Biochemist: The target is immunity protein 51 from Agromyces, and the binder is a nanobody, numbered sequentially along its chain.

Target sequence: MAVFDESANDSTSYPPCVLHDARGESGQVFLAFSETAYTTLGALGYPTDGHAMRSFVIAAREHAGLDGEPDNIVYEAEFDQCFLIIDDLAAADTTASVISRAFDDPSTLERIASAATEHSR

Starting binder sequence: QVQLQESGGGLVQSGGSLRLSCAASRNVSSFLAMGWYRQAPGNQRELVASIYFDDGTKYVDSVKGRFTISRDIAENTVYLQMNSLNPEDTAVYYCKGLLVRGRGRDRYWGKGTQVTVSS

Backbone model:
């Protein structure tokens, strides 16, 4: 059973994403979101639960021309938070980059949040 | 076989406090996420608070500012400190843990502990 080393978290390369490279332990990379991600979306009127964040991430990937739900990404939204379980580092970096760039541009962020609302229907 | 055991429930007056504990048979740092759920009679089980592998936490709005989730790796335990309790907090409280194995995910529930808040 792997013991997660909190010092291996990368919260600086792609804010507001947090990456954890667990390939040496569980064979996967984990992608989670800081409280800032949830509160920023909430300030736009977007829901801040884990299912809503899942919908946002799917919409963000699709906005960038990517498959929103590829085979190498598993969305876990249970604990009123969302995290992604990703098979390889390249997919994790790409997804985190897409989301981080969306959070850097308020108009892009709002467009993605609007598109995500349509997905959750 | 992973086991979770809740304790610390009981009867308390409105405005009172309780601290729930969830003892794990595995190191709590091995869980990707752990959380507290509650279920009142006739209702669906609902998430109350969660804690992630990086000690990130989240709370449902109805308990924000009143409840605090934490973990103690040395004690192998997850806690829920519940302050300013009101009768609507009356429920069975369950601990839940999520372990990741490859692409598989295993979920474990405790048996629950009753919290009753009298008016």
């Amino acid at each position: 059973m792997a013991v997660f080393d909190e010092s291996a978290n990368d919260s600086t390369s792609y804010p507001p994403c947090v990456l954890h490279d667990a390939r040496g332990e569980s064979g996967q990379v984990f992608l989670a979101f800081s409280e800032t991600a949830y509160t920023t979306l909430g300030a736009l009127g977007y829901p801040t639960d884990g299912h809503a964040m899942r919908s946002f991430v799917i919409a963000a990937r699709e906005h960038a021309g990517l498959d929103g739900e590829p085979d190498n990404i598993v969305y876990e939204a249970e604990f009123d938070q969302c995290f992604l379980i990703i098979d390889d580092l390249a997919a994790a970096d790409t997804t985190a980059s897409v989301i981080s760039r969306a959070f850097d541009d308020p108009s892009t962020l709002e467009r993605i949040a609007s598109a995500a609302t349509e997905h959750s229907r | 076989q992973v086991q979770l055991q809740e304790s610390g429930g009981g009867l308390v007056q409105s405005g009172g406090s309780l601290r729930l504990s969830c003892a794990a048979s595995r190191n709590v740092s091995s869980f990707l996420a752990m959380g507290w759920y509650r279920q009142a009679p006739g209702n669906q089980r609902e998430l109350v608070a969660s804690i992630y592998f990086d000690d990130g936490t989240k709370y449902v709005d109805s308990v924000k500012g009143r409840f605090t989730i934490s973990r103690d790796i040395a004690e192998n335990t997850v806690y829920l400190q519940m302050n300013s309790l009101n009768p609507e907090d009356t429920a069975v409280y369950y601990c839940k843990g999520l372990l990741v194995r490859g692409r598989g995910r295993d979920r474990y529930w405790g048996k629950g502990t009753q919290v009753t808040v009298s008016s």

All structures and binding effects discussed here come from computation, not from experiment.

Quick question: does glycine 56 to leucine, in CDR2, make the binder bind the target better?

Structural biologist: Yes, predicted binding goes up by a large margin, and this variant becomes the parent. Glycine 56 has no steady contact with the target. Leucine 56 packs against the target's Val18, Ala32, Phe33 and Ser34. The likely reason is that a greasy side chain now covers a mostly greasy patch that glycine left bare.

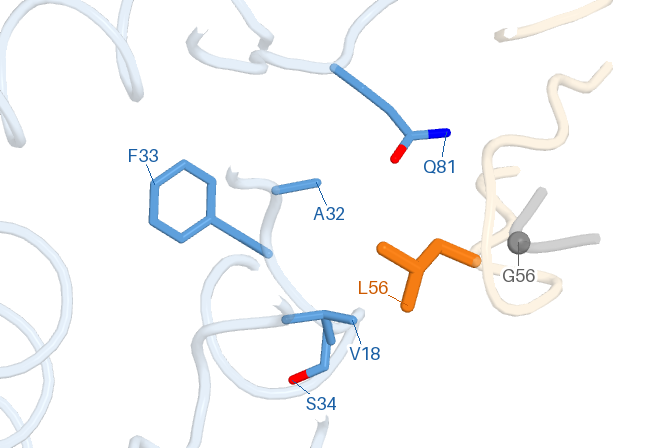
Close-up of glycine 56 to leucine, with the old side chain gray, the new one orange and the target's Val18, Ala32, Phe33, Ser34 and Gln81 blue. Dashes in these pictures mark polar contacts in a single prediction; the description keeps to bonds found in a majority of the models.

Biochemist: Leucine 32 to phenylalanine in CDR1, together with glycine 102 to leucine in CDR3: keep or toss, binding-wise?

Structural biologist: Toss; binding is predicted to worsen greatly, so the parent stays. Phenylalanine 32 keeps leucine's packing on the target's Phe30 and Phe83 and adds Ile85. Leucine 102 packs on Asn72, Ile73, Val74, Ile85 and Asp87, but the backbone hydrogen bond from glycine 102 to Gln28 is gone. The whole pose shifts, and the binder's Ala33, Tyr37 and Leu47 all lose their packing on the target's Phe79. The added bulk may force that shift, though the pair doesn't show which mutation is responsible.

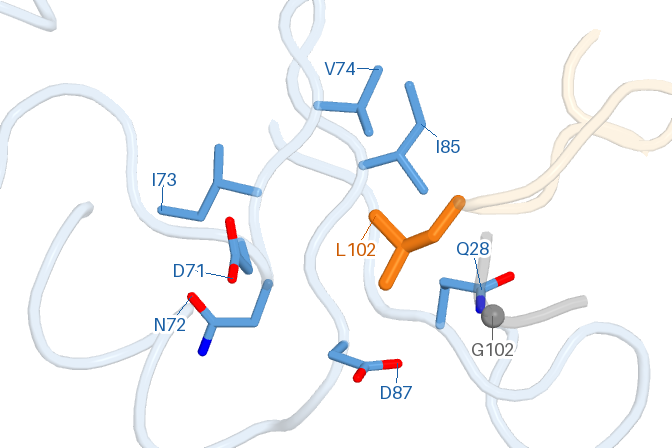
Close-up of glycine 102 to leucine, with the old binder laid onto the new pose and the target's Gln28, Asp71, Asn72, Ile73, Val74, Ile85 and Asp87 drawn.

Biochemist: Does pairing serine 30 to arginine in CDR1 with leucine 98 to asparagine in CDR3 improve complementarity at the interface with the target?

Structural biologist: No, binding is predicted to be far worse, and the parent is unchanged. In the parent, serine 30 makes only slight contact with the target's Met1 and Val3, while leucine 98 packs on Glu78, Phe79 and Phe83. The variant's modelled pose is too uncertain to read new contacts from. Swapping a greasy side chain for a polar one beside two phenylalanines could well hurt, but the arginine came along too, so the blame can't be assigned.

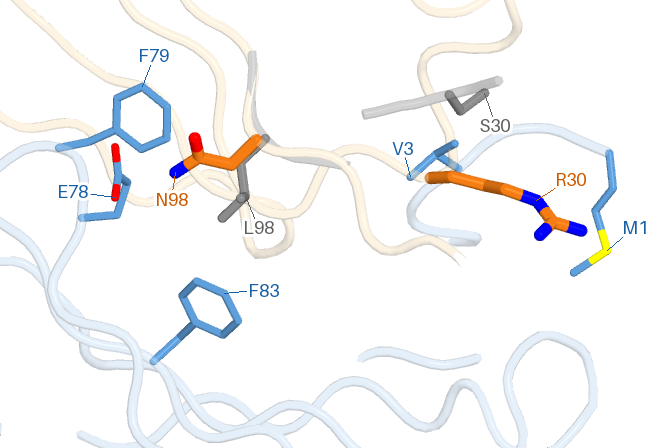
Close-up of serine 30 to arginine and leucine 98 to asparagine, with the variant laid onto the earlier design's pose and the target's Met1, Val3, Glu78, Phe79 and Phe83 drawn.

Biochemist: Does tyrosine 52 to asparagine, in CDR2, improve binding, or is it a liability?

Structural biologist: It's a liability; predicted binding is worse, and the parent stays. Tyrosine 52 packs on the target's Phe79, Gln81 and Phe83, and its side chain hydrogen-bonds to the backbone of Glu78. Asparagine 52 keeps only the packing on Phe83 and gains a hydrogen bond to Gln81. Around it, the binder's Ala33 and Tyr37 come away from Phe79. Asparagine is probably too small and polar to replace the tyrosine's packing.

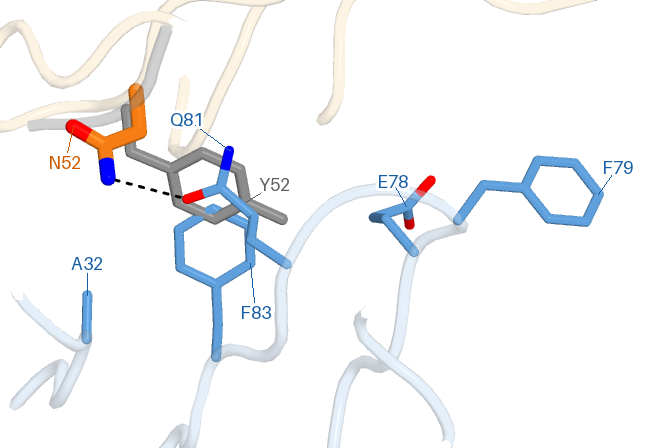
Close-up of tyrosine 52 to asparagine, with the target's Ala32, Glu78, Phe79, Gln81 and Phe83 drawn.

Biochemist: Position 56 again, now leucine to phenylalanine. Would you expect that to help this binder engage the target?

Structural biologist: No, it should hinder engagement, and by a lot, according to the predictions. The parent keeps leucine 56. Phenylalanine 56 holds on to Ser34 but leaves the target's Val18, Ala32 and Phe33 for Glu35, Tyr38 and Gln81. The binder's Phe53 and Asp54 also lose contacts, with Val18 and Asn9 respectively. The larger ring seems not to fit where leucine does, so it ends up among more polar neighbors.

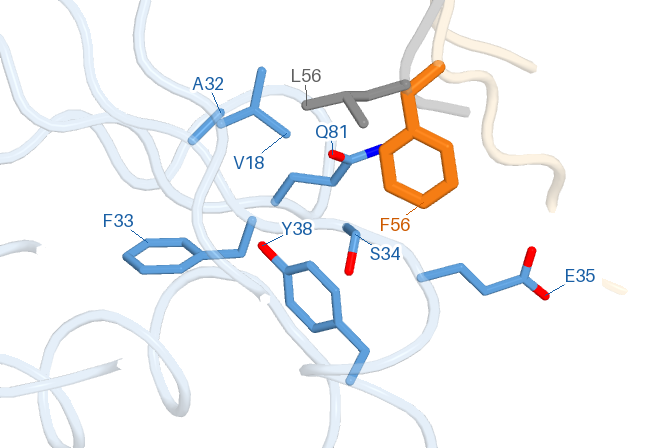
Close-up of leucine 56 to phenylalanine, with the target's Val18, Ala32, Phe33, Ser34, Glu35, Tyr38 and Gln81 drawn.

Biochemist: Would you keep the leucine 32 to isoleucine variant or drop it?

Structural biologist: Drop it; predicted binding suffers, and the parent holds. Both side chains pack on the target's Phe30 and Phe83, so the contacts don't explain the loss. The two residues are equally greasy and differ only in where they branch, so a subtle difference in shape is a possible cause, no more than that.

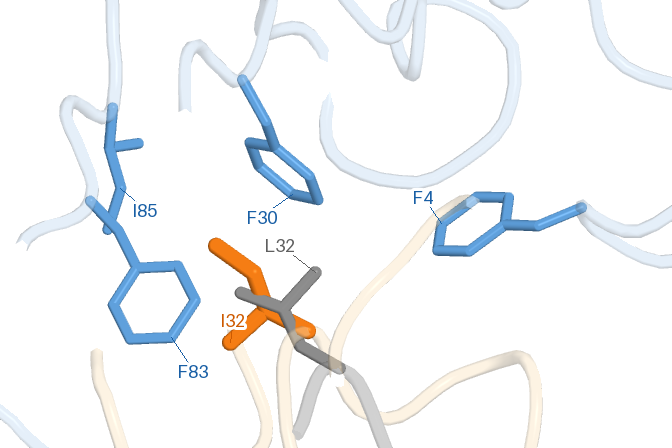
Close-up of leucine 32 to isoleucine, with the target's Phe4, Phe30, Phe83 and Ile85 drawn.

Biochemist: Quick question: do leucine 56 to tyrosine and lysine 96 to histidine, the latter in CDR3, together make the binder bind the target better?

Structural biologist: No, it is predicted to bind far worse, and the parent stays. Tyrosine 56 gives up leucine's whole patch; it packs on the target's Asp80, Gln81 and Phe83 and hydrogen-bonds to Asp80. Lysine 96 forms a salt bridge with Glu78 and packs on Phe79, whereas histidine 96 has no steady contact. The pose shifts, and the binder's Ala33, Tyr37 and Leu47 leave Phe79. Losing a positive charge opposite Glu78 probably costs something, but the two mutations can't be separated.

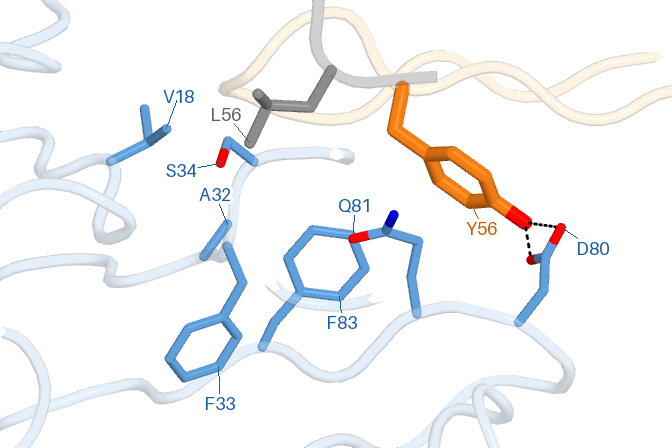
Close-up of leucine 56 to tyrosine, with the target's Val18, Ala32, Phe33, Ser34, Asp80, Gln81 and Phe83 drawn.

Biochemist: Leucine 56 to aspartate: keep or toss, binding-wise?

Structural biologist: Toss; binding is predicted to worsen greatly, and leucine 56 remains in the parent. The model can't place this variant reliably, so there are no new contacts to compare. What is at stake is leucine's packing on the target's Val18, Ala32, Phe33 and Ser34. A negative charge is presumably a poor match for that largely greasy patch.

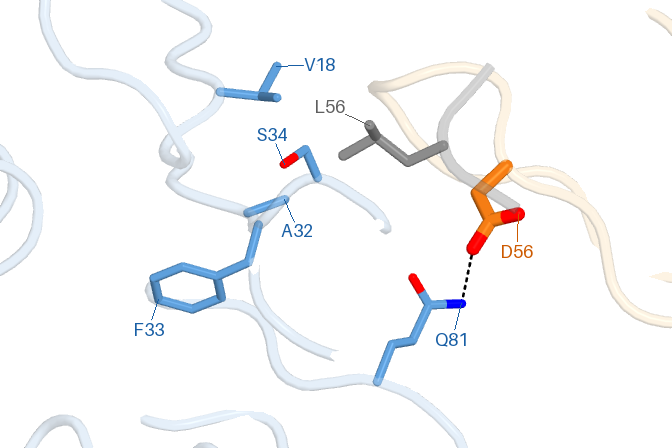
Close-up of leucine 56 to aspartate, with the target's Val18, Ala32, Phe33, Ser34 and Gln81 drawn.

Biochemist: Does leucine 32 to isoleucine, this time with phenylalanine 53 to leucine in CDR2, improve complementarity at the interface with the target?

Structural biologist: No, predicted binding is about the same, and the parent isn't replaced. Phenylalanine 53 packs on the target's Val18, His20, Phe30, Leu31 and Ala32; leucine 53 packs on Phe4 and His20 only. Isoleucine 32 touches Phe4 as well as Phe30 and Phe83, and the backbone of the binder's Leu56 gains a hydrogen bond to Gln81. Isoleucine 32 alone was predicted to be worse, so leucine 53 may compensate for it, but leucine 53 hasn't been tried alone.

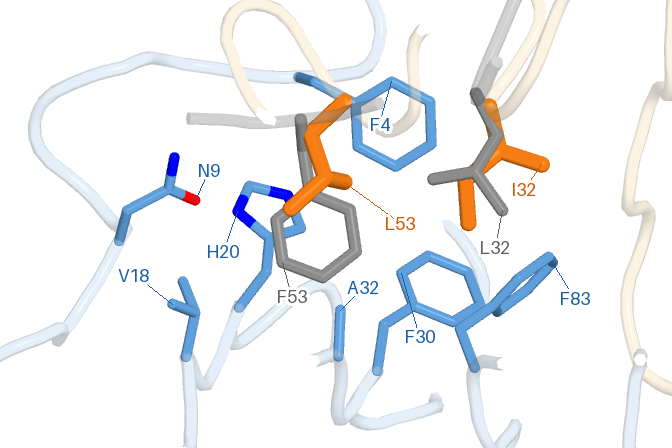
Close-up of phenylalanine 53 to leucine and leucine 32 to isoleucine, with the target's Phe4, Asn9, Val18, His20, Phe30, Ala32 and Phe83 drawn.

Biochemist: Does glycine 102 to arginine improve binding, or is it a liability?

Structural biologist: It's a liability; binding is predicted to be worse, and the parent keeps its glycine. Glycine 102's backbone hydrogen bond to the target's Gln28 disappears, and arginine 102 packs on Asp71 instead. The pose shifts, and once more the binder's Ala33, Tyr37 and Leu47 lose Phe79. Here the mutation stands alone, which suggests that a large side chain at 102 is enough to disturb the fit.

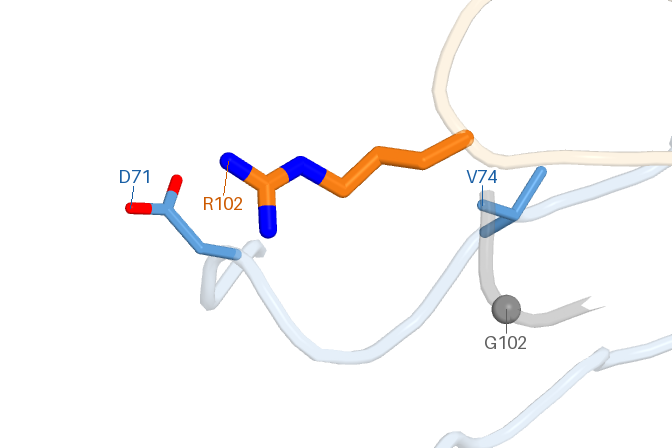
Close-up of glycine 102 to arginine, with the old binder laid onto the new pose and the target's Asp71 and Val74 drawn.

Biochemist: Would you expect serine 50 to asparagine, in CDR2, to help this binder engage the target?

Structural biologist: No, it should hinder engagement badly, by prediction, so the parent stays. Serine 50 packs on the target's Phe79, and its side chain hydrogen-bonds to that residue's backbone and to Gln81. The variant has no pose firm enough to show what asparagine does. Asparagine can also form hydrogen bonds, so its larger size is the likelier problem.

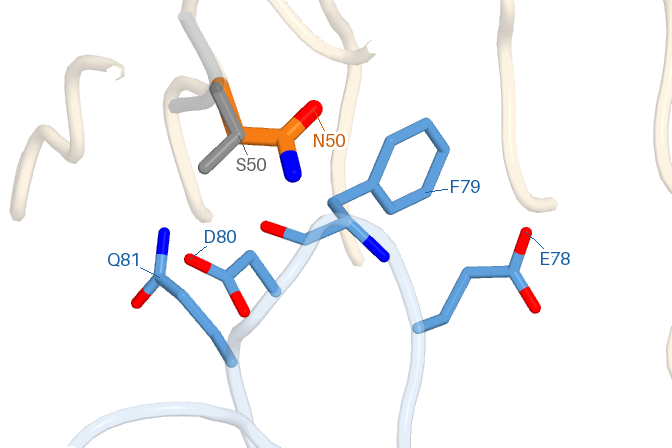
Close-up of serine 50 to asparagine, with the variant laid onto the earlier design's pose and the target's Glu78, Phe79, Asp80 and Gln81 drawn.

Biochemist: Would you keep the variant with alanine 33 to glycine in CDR1 and aspartate 54 to glycine in CDR2, or drop it?

Structural biologist: Keep it; predicted binding improves greatly, and this variant is the new parent. Yet alanine 33's packing on the target's Phe79 is lost, as are aspartate 54's hydrogen bond to Asn9 and its packing on Asn9 and Val18. Glycine 54 only grazes Phe4 and Glu6. The pose shifts: the backbone of the binder's Ser29 now bonds to that of Phe4, and the side chains of Ser50 and Tyr52 reach Asp80. These contacts don't clearly account for so large a gain, and the two glycines can't be credited separately.

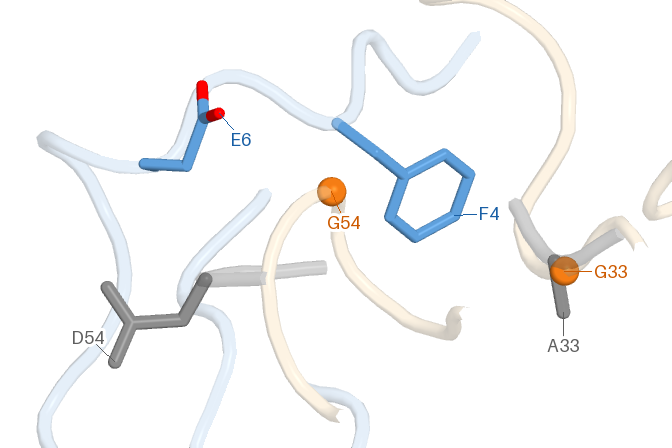
Close-up of aspartate 54 to glycine and alanine 33 to glycine, with the old binder laid onto the new pose and the target's Phe4 and Glu6 drawn.

Biochemist: Quick question: does aspartate 55 to valine, in CDR2, make the binder bind the target better?

Structural biologist: No, binding is predicted to stay about the same, and the parent is kept. Aspartate 55 hydrogen-bonds to the target's Asn9 and packs on Glu6; valine 55 keeps only the Glu6 contact. Removing a negative charge from beside Glu6 may offset the lost hydrogen bond.

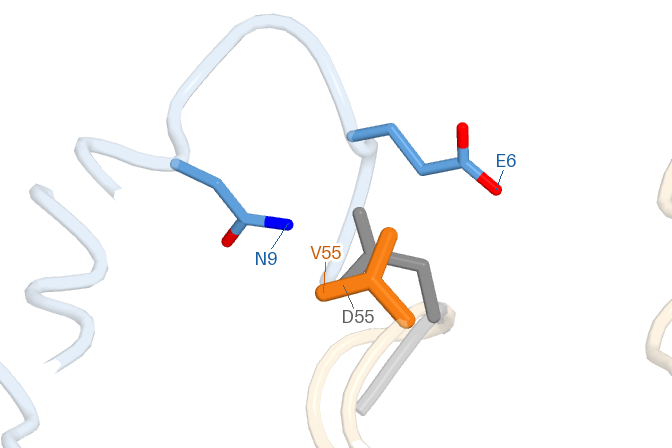
Close-up of aspartate 55 to valine, with the target's Glu6 and Asn9 drawn.

Biochemist: Tyrosine 52 to isoleucine: keep or toss, binding-wise?

Structural biologist: Keep; binding is predicted to improve, and this variant becomes the parent. Tyrosine 52 hydrogen-bonds to the target's Asp80 and packs on Asp80, Gln81 and Phe83. Isoleucine 52 packs on Phe79 and Gln81. The binder's Tyr37 and Ser50 pack on Phe79 again, and Ser50's side chain trades Asp80 for the backbone of Phe79. A compact, greasy residue appears to suit the space beside Phe79.

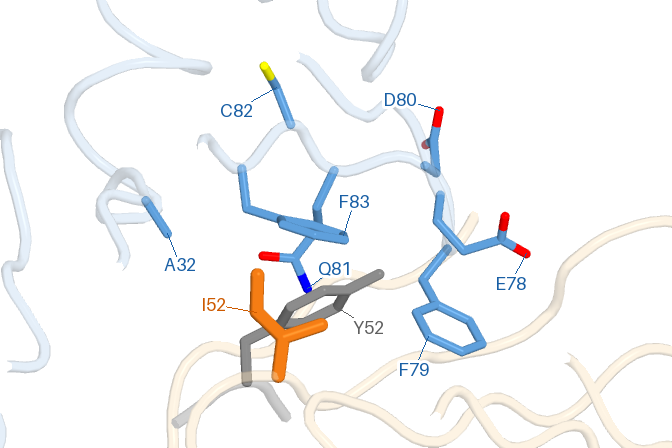
Close-up of tyrosine 52 to isoleucine, with the target's Ala32, Glu78, Phe79, Asp80, Gln81, Cys82 and Phe83 drawn.

Biochemist: Does lysine 58 to arginine, in CDR2, improve complementarity at the interface with the target?

Structural biologist: No, predicted binding is essentially unchanged, and the parent stays. Both side chains form a salt bridge with the target's Asp80, hydrogen-bond to the backbones of Thr48 and Asp80, and pack on Tyr38 and Gln81. Arginine adds a salt bridge with Glu35, with no predicted benefit. The shared positive charge probably does most of the work.

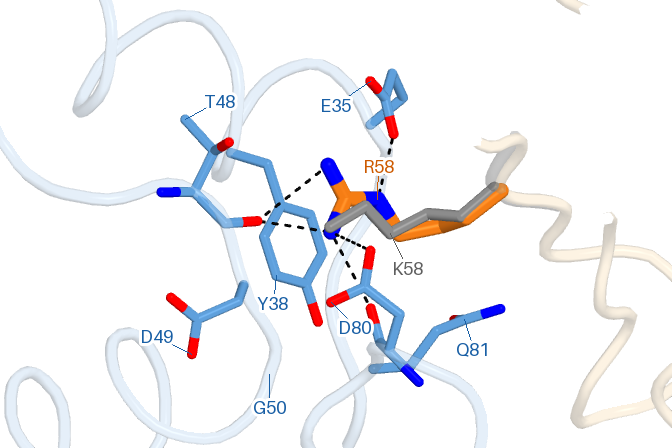
Close-up of lysine 58 to arginine, with the target's Glu35, Tyr38, Thr48, Asp49, Gly50, Asp80 and Gln81 drawn.

Biochemist: Does arginine 103 to leucine, in CDR3, improve binding, or is it a liability?

Structural biologist: Neither; it's predicted to be neutral, and the parent is retained. Arginine 103 forms a salt bridge with the target's Asp87, hydrogen-bonds to the backbone of Asp71 and packs on Val74. Leucine 103 has no steady contact at all. Those arginine contacts therefore seem to add little overall.

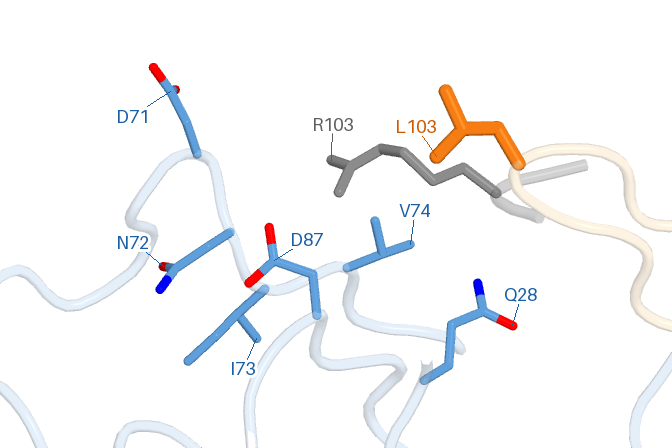
Close-up of arginine 103 to leucine, with the target's Gln28, Asp71, Asn72, Ile73, Val74 and Asp87 drawn.

Biochemist: Would you expect serine 29 to tryptophan plus glycine 35 to aspartate, both in CDR1, to help this binder engage the target?

Structural biologist: No, they should hinder engagement severely, by prediction, and the parent stands. Serine 29's backbone bond to the target's Phe4 is lost, and tryptophan 29 packs on Val3. Aspartate 35 makes no steady contact, while the binder's Tyr37 and Leu47 lose Phe79. A new charge near that greasy ring may hurt, but the pair leaves the cause open.

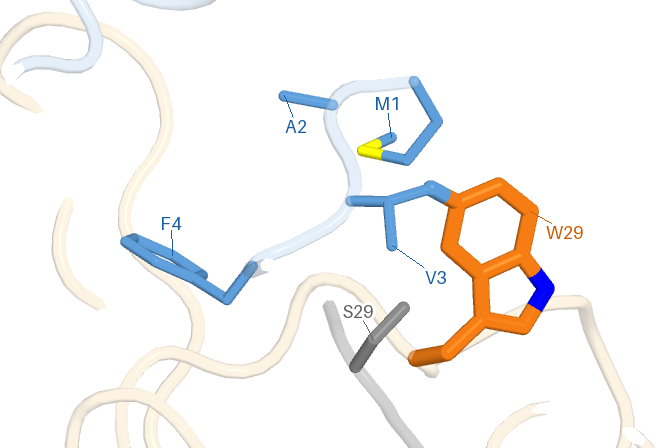
Close-up of serine 29 to tryptophan, with the target's Met1, Ala2, Val3 and Phe4 drawn.

Biochemist: Which design comes out on top, then?

Structural biologist: The isoleucine 52 variant, which also carries glycine 33, glycine 54 and leucine 56. It is predicted to bind far better than the starting design.

Final binder sequence: QVQLQESGGGLVQSGGSLRLSCAASRNVSSFLGMGWYRQAPGNQRELVASIIFGDLTKYVDSVKGRFTISRDIAENTVYLQMNSLNPEDTAVYYCKGLLVRGRGRDRYWGKGTQVTVSS

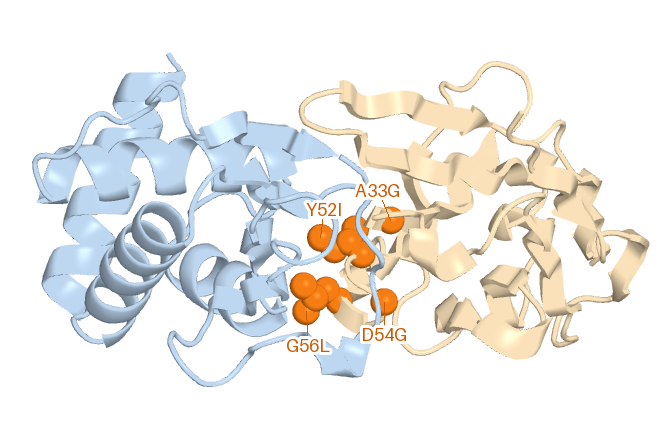
The whole final complex, with the target pale blue, the binder pale orange and the side chains that differ from the start shown as orange spheres.

Biochemist: So what does this target want from a binder?

Structural biologist: The predictions favor close, mostly greasy packing around the target's Phe79, framed by positive charge. The binder's Tyr37, Leu47, Ser50, Ile52, Lys96 and Leu98 all meet that ring. Position 50 wants the small serine, not asparagine. Position 52 favors isoleucine over tyrosine, and tyrosine over asparagine, though asparagine was tested in an earlier parent.

Beside that, the binder's Leu32 and Phe53 cover a greasy area that includes Phe4 and Phe30. Leucine 32 looks better than isoleucine, except that the loss vanishes when leucine 53 is also present. Position 56 wants leucine: glycine leaves the patch empty, and phenylalanine and aspartate are both predicted to be much worse. Tyrosine fared badly too, but only alongside histidine 96.

The target's acidic residues, Glu76, Glu78 and Asp80, call for positive side chains, here Lys58, Lys96, Arg105 and Arg107. Lysine and arginine serve equally well at 58. Arginine 103 seems dispensable, and position 55 accepts aspartate or valine.

Avoid bulk at 102, where glycine is favored; arginine alone does harm there. Glycines at 33 and 54 are favored as a pair, with their separate roles unknown. Be wary of asparagine at 98, tryptophan at 29 and aspartate at 35, though each was tried only in company.